# Lab notebook: a minibinder for an AsnC-type HTH domain protein

The target is an HTH asnC-type domain-containing protein from Pseudomonadota, and the sequence used may be one domain of it. Proteins of this family are best known as DNA-binding transcription regulators.

Target sequence: MPSLDRYDRQLLRLLQQDASQSVKQLAEAVNLSTTPCWKRLKRLADEGYIRARVALLDPEKLGLGLSVFVQVKTQRHNNAWLEDFARKVMSFEEVVEFYRMSGEWDYMLRVVVRDIAAYDAFYKRLIASVDGLSDISSNFAMEQIKNTTALPIDY

The site combines a helix and a strand. On the target's helix, I116 and Y123 offer greasy and aromatic surface, while D120 and K124 bring opposite charges. On its strand, I136, S138 and F140 present an open backbone edge, with L133 and D135 nearby and M142 just beyond.

The binder is a 69-residue minibinder.

Starting sequence: MRIRRRRLTRKSRRRFRQLLRLFRRFAREEGVPASEPRPASAEIIESDDYPRVSLRVGRHSASLVLRRR

The two are predicted to dock like this:
Amino acid sequence: MPSLDRYDRQLLRLLQQDASQSVKQLAEAVNLSTTPCWKRLKRLADEGYIRARVALLDPEKLGLGLSVFVQVKTQRHNNAWLEDFARKVMSFEEVVEFYRMSGEWDYMLRVVVRDIAAYDAFYKRLIASVDGLSDISSNFAMEQIKNTTALPIDY
Amino acid sequence: MRIRRRRLTRKSRRRFRQLLRLFRRFAREEGVPASEPRPASAEIIESDDYPRVSLRVGRHSASLVLRRR
């Protein structure tokens, strides 16, 4: 069980929706005075519950509305290869999510590009950069129905 | 590979052409020998609104859902 109390959880929920609120606004929303609210926010940040504060951008307006879910298999399972592979994949700005998977596929990437021609260019760079992939599956997302950074804290 | 193009949206026709270009290029670059157990292949699953295309060339595969008008 997390050591968060009700006020901590309420503050984290509010911050996930809008982190630009002042300490005074947050304190009012959770029924705390400003000083105890500020102390809680500082503790939550210091303890690592808040990883970063960033702007969320609209990919469609930026012309980056195509997501491709890429799954790969490898026959090479030694640690040196795996570390090199991960380093190379992480160097691509197009890769916004990268997971090591259980099951038949070894890794999954979410790649964000403007269109399939741009994906082709990325794909060629990826294949030129990495050896040892035995199968590569590309699945184009037709529609992003939901995409949120918000975690379901209220449990 | 054949799909009835007359009823696809303009966006889907463009994506289909780009996908085919990707796989033609990979077939050329990879060289698919006659002895390859899984040579170049294509599957089209027709549906009323959302036909699916699955392509494989050697170790590379892709699937794309298209939209009809």

Binder helix 1 lies along the target's helix: R15 and Q18 touch I116, L22 touches D120, R25 forms a salt bridge with D120, and F26 meets Y123. Binder strand 3 pairs with the target's strand through S61 and S63, while L64 reaches I116 and F140.

Structures and outcomes alike come from a computational model that scores predicted interfaces; nothing here is measured. The starting design is the first running best.

## R25->K / L64->F

This design changes R25 on binder helix 1 and L64 on binder strand 3, and it is far less likely to bind, by the model. The running best stays. R25 pairs with target D120 and lies along K124; L64 fills the space between I116 and F140. Neither replacement gets a dependable placement. K25 keeps the positive charge and F64 is bulkier than leucine, so crowding at 64 is a possible cause, but the pair can't be separated.

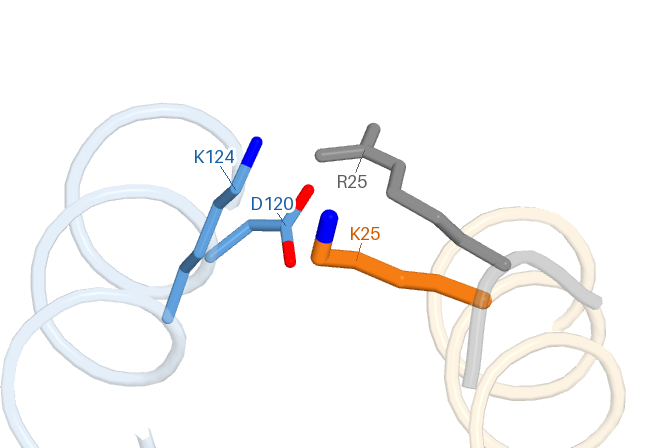
Close-up of R25->K with target residues D120 and K124; the old side chain is gray, the new one orange and the target blue. Each close-up shows one of several predicted models, with close polar atoms joined by dashes; the text counts only contacts that most of the models share.

## L64->M

With M64 alone on strand 3, the calculation sees essentially no change, and the running best stays. M64 still touches target I116 and F140, as L64 does, and binder L22 picks up a contact with Y119. Methionine and leucine are both greasy and similar in size, which probably explains the tie.

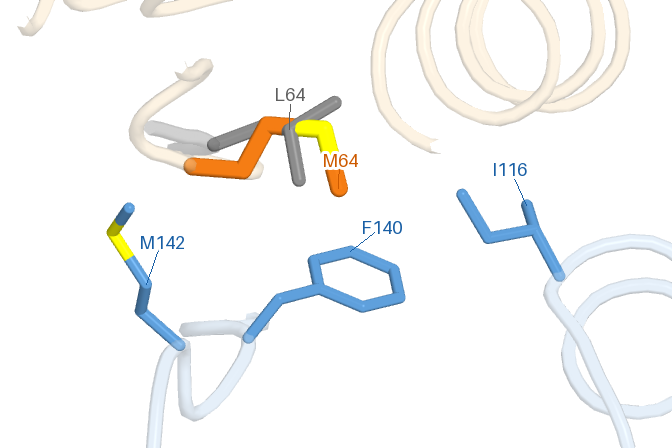
Close-up of L64->M with target residues I116, F140 and M142.

## F26->M / A62->H

F26 on helix 1 and A62 on strand 3 change together, and the modelled interface deteriorates badly. The running best stays. F26 rests against target Y123, and the small A62 sits against S138. The model can't place either new side chain with confidence. Losing an aromatic ring beside Y123 and adding bulk beside S138 could each hurt; this design doesn't say which does.

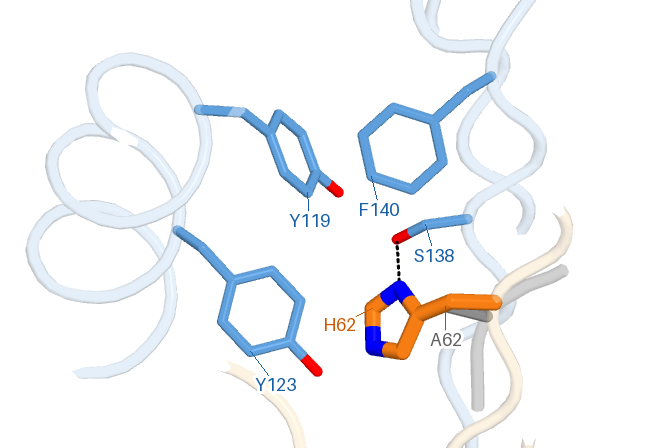
Close-up of A62->H with target residues Y119, Y123, S138 and F140.

## R59->V / L66->W

These two loop mutations in the binder are computed to be strongly unfavorable, so the running best stays. The side chain of R59 hydrogen-bonds to the backbone of target L133, and its own backbone pairs with that of I136. Binder L66 has no steady contact to lose. V59 can't replace the side-chain hydrogen bond, a possible cost, but the large W66 arrives at the same time and may be to blame instead.

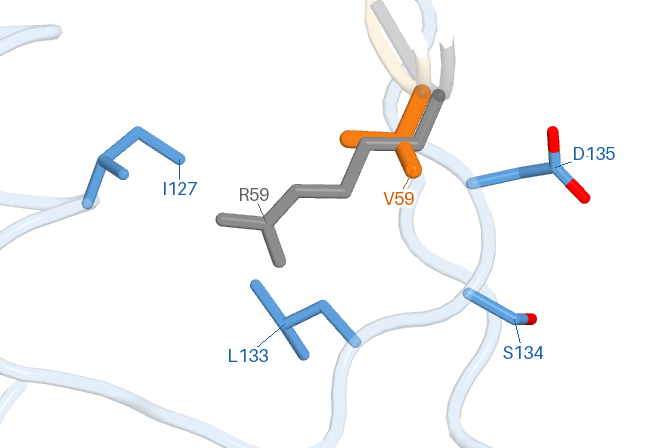
Close-up of R59->V with target residues I127, L133, S134 and D135.

## R25->Q / R59->D

One mutation falls on helix 1 and the other in the loop before strand 3, and together they are strongly disfavored by the calculation. The running best is unchanged. R25 holds the salt bridge to target D120, and R59 bonds to the backbone of L133. Neither Q25 nor D59 settles into a trusted position. Q25 is neutral and can't form a salt bridge with D120, which plausibly contributes, though D59 may matter as much.

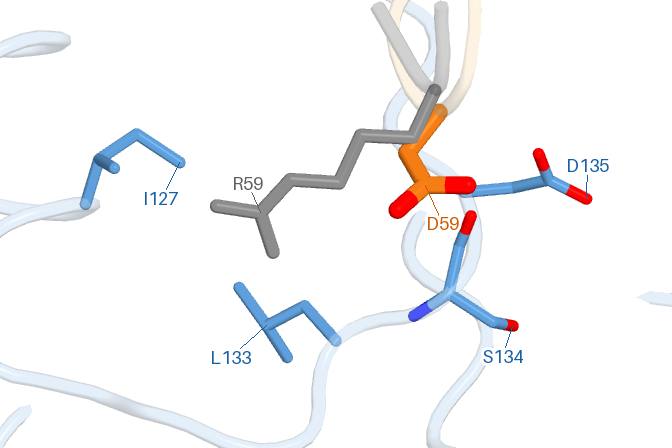
Close-up of R59->D with target residues I127, L133, S134 and D135.

## R25->H / L64->A

Helix 1 and strand 3 change together again, and the design is predicted to destabilize the complex, plainly though not as drastically as the previous one. The running best stays. The starting contacts are R25 with target D120 and K124, and L64 with I116 and F140; the model gives no reliable position for either replacement. Alanine is much smaller than leucine and probably fills less of the space by I116 and F140, but the share owed to H25 is unknown.

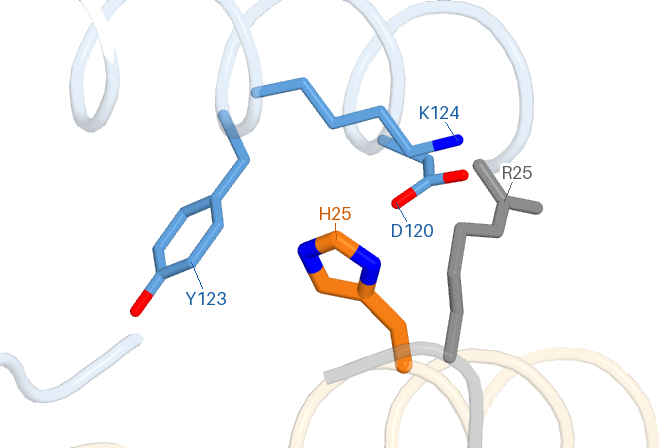
Close-up of R25->H with target residues D120, Y123 and K124.

## H60->F

This single mutation on strand 3 is far less likely to bind, by the model, and the running best stays. H60 both touches target Y123 and hydrogen-bonds to it. F60 is aromatic too, but its side chain can't hydrogen-bond. The likely inference is that a ring alone isn't enough here, although the new side chain has no confident placement to confirm it.

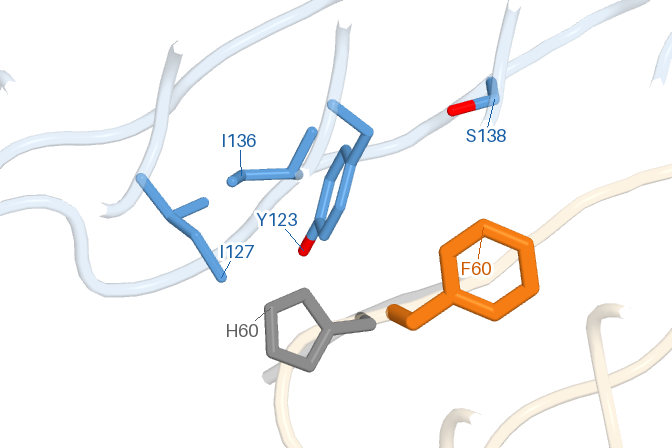
Close-up of H60->F with target residues Y123, I127, I136 and S138.

## R59->H / H60->Y

Neighboring residues change, one in the loop and one at the start of strand 3, and the modelled interface deteriorates sharply. The running best holds. R59 serves target L133 and I136, while H60 serves Y123. Y60 is a polar aromatic that could in principle hydrogen-bond, yet the pair still fails. With both positions altered and neither placed reliably, the contacts don't show which one is responsible.

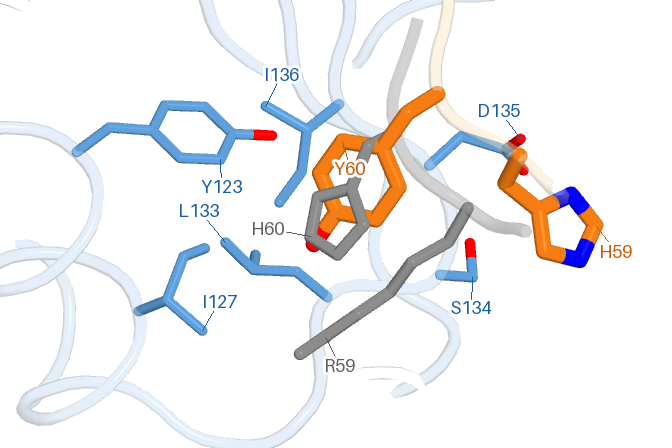
Close-up of R59->H / H60->Y, laid onto the earlier design's pose, with target residues Y123, I127, L133, S134, D135 and I136.

## R38->K / S61->A

A loop residue and a strand 3 residue change here, and the model calls it level with the running best, which stays. K38 loses the salt bridge that R38 makes with target D135. A61 loses the side-chain hydrogen bond to the backbone of I136, but its own backbone still pairs with I136 and S138, and it now touches S137. Binder L22 also gains Y119, and R25 gains Y123. The kept backbone pairing and these small gains may offset the losses.

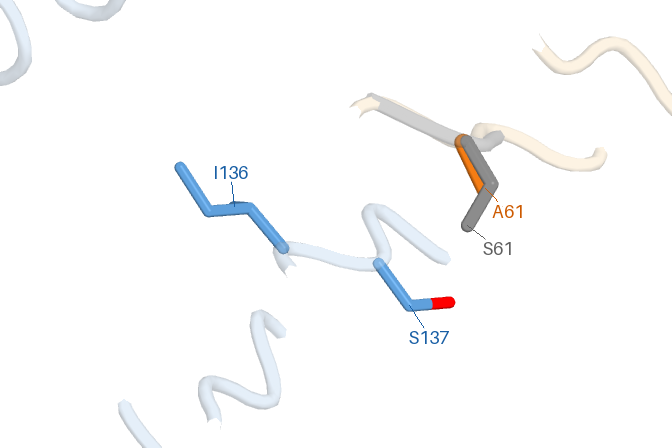
Close-up of S61->A with target residues I136 and S137.

## A62->I

Isoleucine at 62 on strand 3 is computed to be unfavorable, and the running best stays. A62 sits against target S138; I62 is larger and greasier, and has no confident placement. Extra bulk beside a small polar serine may be the problem, but the contacts don't prove it.

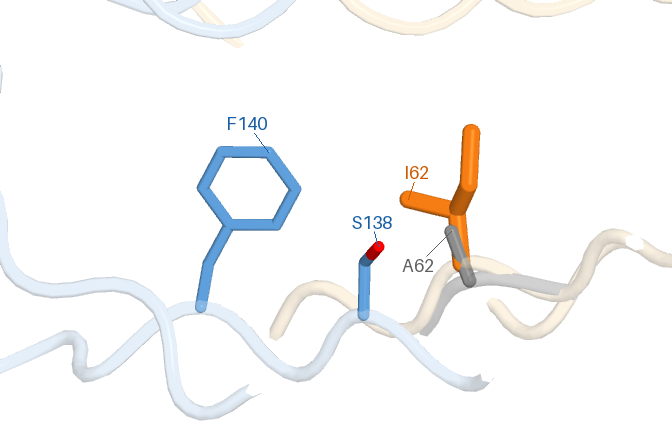
Close-up of A62->I with target residues S138 and F140.

## R15->L

On helix 1, this mutation is disfavored by the calculation, and the running best stays. R15 lies against target I116, where a greasy leucine might seem a natural partner. Yet L15 gets no dependable position. One possible reading is that this spot prefers a charged side chain even beside a greasy neighbor.

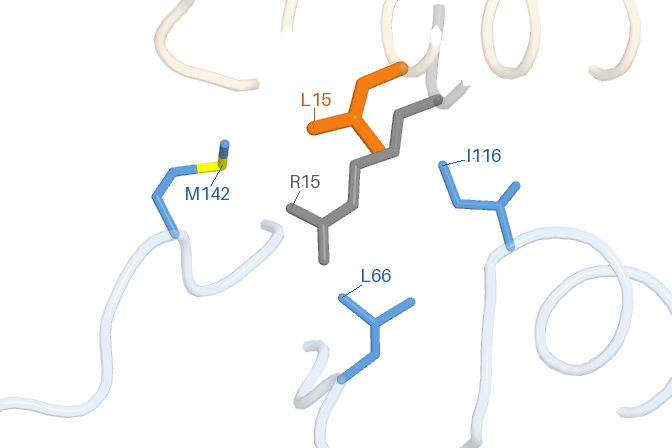
Close-up of R15->L with target residues L66, I116 and M142.

## L22->M

This single helix 1 mutation is predicted to stabilize the complex by a large margin, and it becomes the new running best. L22 touches only target D120. M22 keeps that contact and adds Y119 and Y123. Methionine is longer and more flexible than leucine, which likely helps it reach both aromatic residues. A contact with Y119 alone can't be the whole story, since L22 gains one in two earlier designs that merely tie.

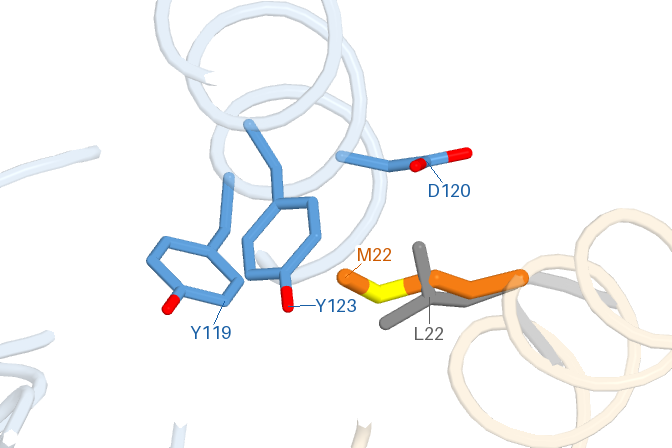
Close-up of L22->M with target residues Y119, D120 and Y123.

## F26->L / R59->I

Built on M22, this design changes helix 1 and the loop before strand 3, and the modelled interface improves again. It is the new running best. L26 keeps the contact with target Y123. I59 gives up the side-chain hydrogen bond to L133 but touches L133, S134 and I136, and keeps its backbone pairing with I136. Binder H60 also reaches I127, and R25 no longer has its like charge close to K124. Greasy I59 probably suits L133 and I136, but the gain belongs to the pair.

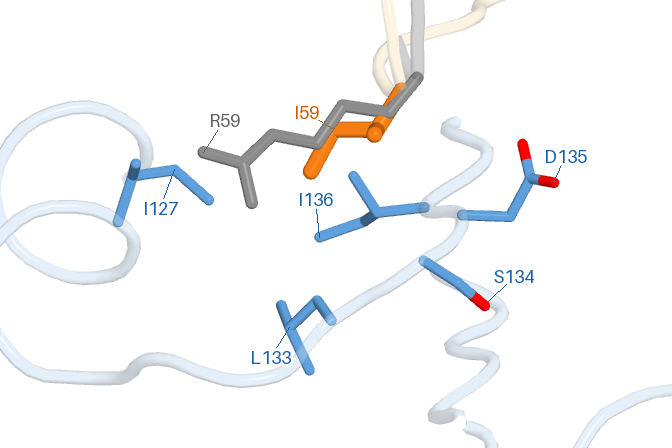
Close-up of R59->I with target residues I127, L133, S134, D135 and I136.

## R15->E

Reversing the charge at 15 on helix 1 leaves predicted binding about where it was, and the running best stays. E15 still lies against target I116, as R15 does. The sign of the charge seems to matter little here.

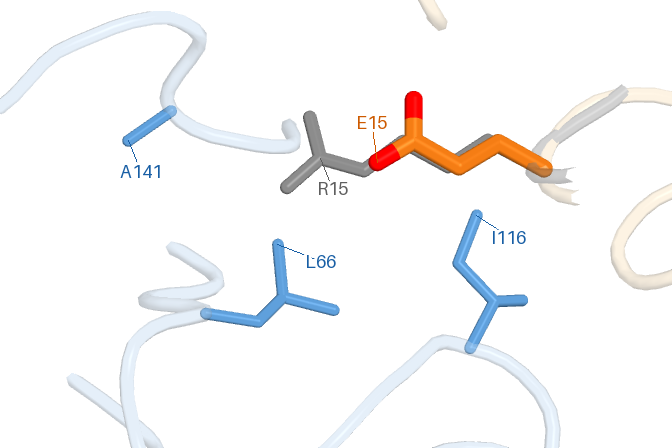
Close-up of R15->E with target residues L66, I116 and A141.

## L19->F

This helix 1 mutation is neither favored nor disfavored by the calculation, so the running best stays. L19 touches target I116 and F140; F19 keeps only F140. Elsewhere, binder R25 adds a packing contact with D120, and R38 hydrogen-bonds to the backbone of S134. These gains may balance the lost contact.

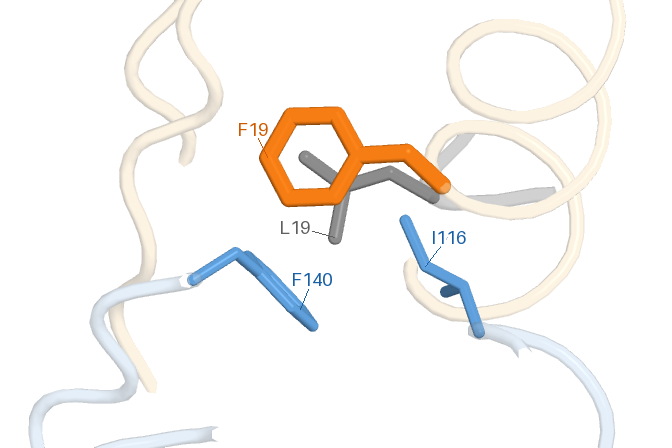
Close-up of L19->F with target residues I116 and F140.

## A62->L

Leucine at 62 on strand 3 is about as likely to bind as alanine, by the model, and the running best stays. L62 makes only faint contact with target S138 and F140. R56 loses its salt bridge with D135 and S61 its side-chain hydrogen bond to I136, while R25 gains contact with D120 and S61 with S137. L62 is tolerated where I62 is not, so size alone doesn't explain this position.

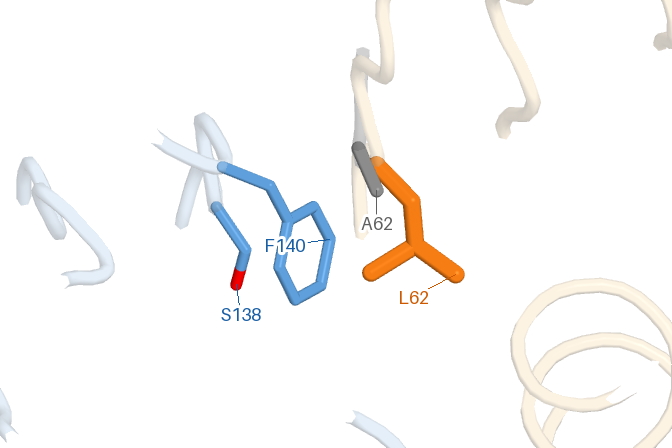
Close-up of A62->L with target residues S138 and F140.

## The final design

The overall best is the design carrying L22->M, F26->L and R59->I, computed to be far more favorable than the start.

Final sequence: MRIRRRRLTRKSRRRFRQLLRMFRRLAREEGVPASEPRPASAEIIESDDYPRVSLRVGIHSASLVLRRR

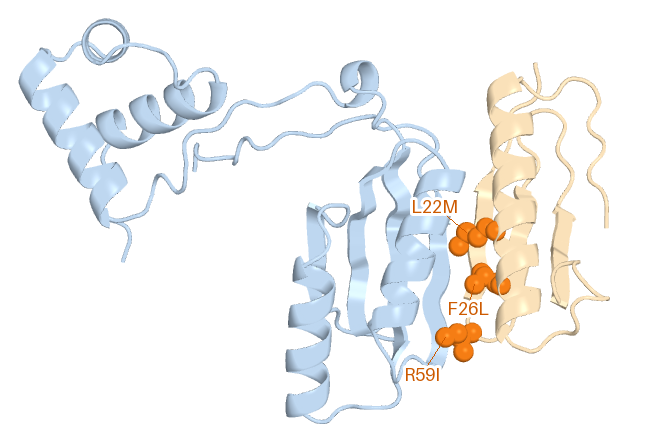
The whole final complex, with the target pale blue, the binder pale orange and the side chains that differ from the start as orange spheres.

## What this target wants from a binder

Along the target's helix, the predictions favor a long, flexible, greasy side chain at binder position 22, where M22 meets Y119, D120 and Y123. This is the clearest single gain. Leucine at 26 works beside Y123, though it is only seen to help together with I59. R25 is worth keeping for its salt bridge with D120: lysine, glutamine and histidine all appear in losing designs, but always with a second mutation. Position 15 accepts either charge and disfavors leucine.

Along the target's strand, the predictions favor keeping the backbone pairing of 59, 61 and 63. Isoleucine at 59 suits L133 and I136, while valine, aspartate and histidine there appear only in losing pairs. H60 should stay, since phenylalanine alone costs heavily. Position 62 is best kept small: leucine gains nothing and isoleucine hurts. Position 64 wants a mid-sized greasy side chain, leucine or methionine, against I116 and F140; phenylalanine and alanine look risky, but neither is tested alone.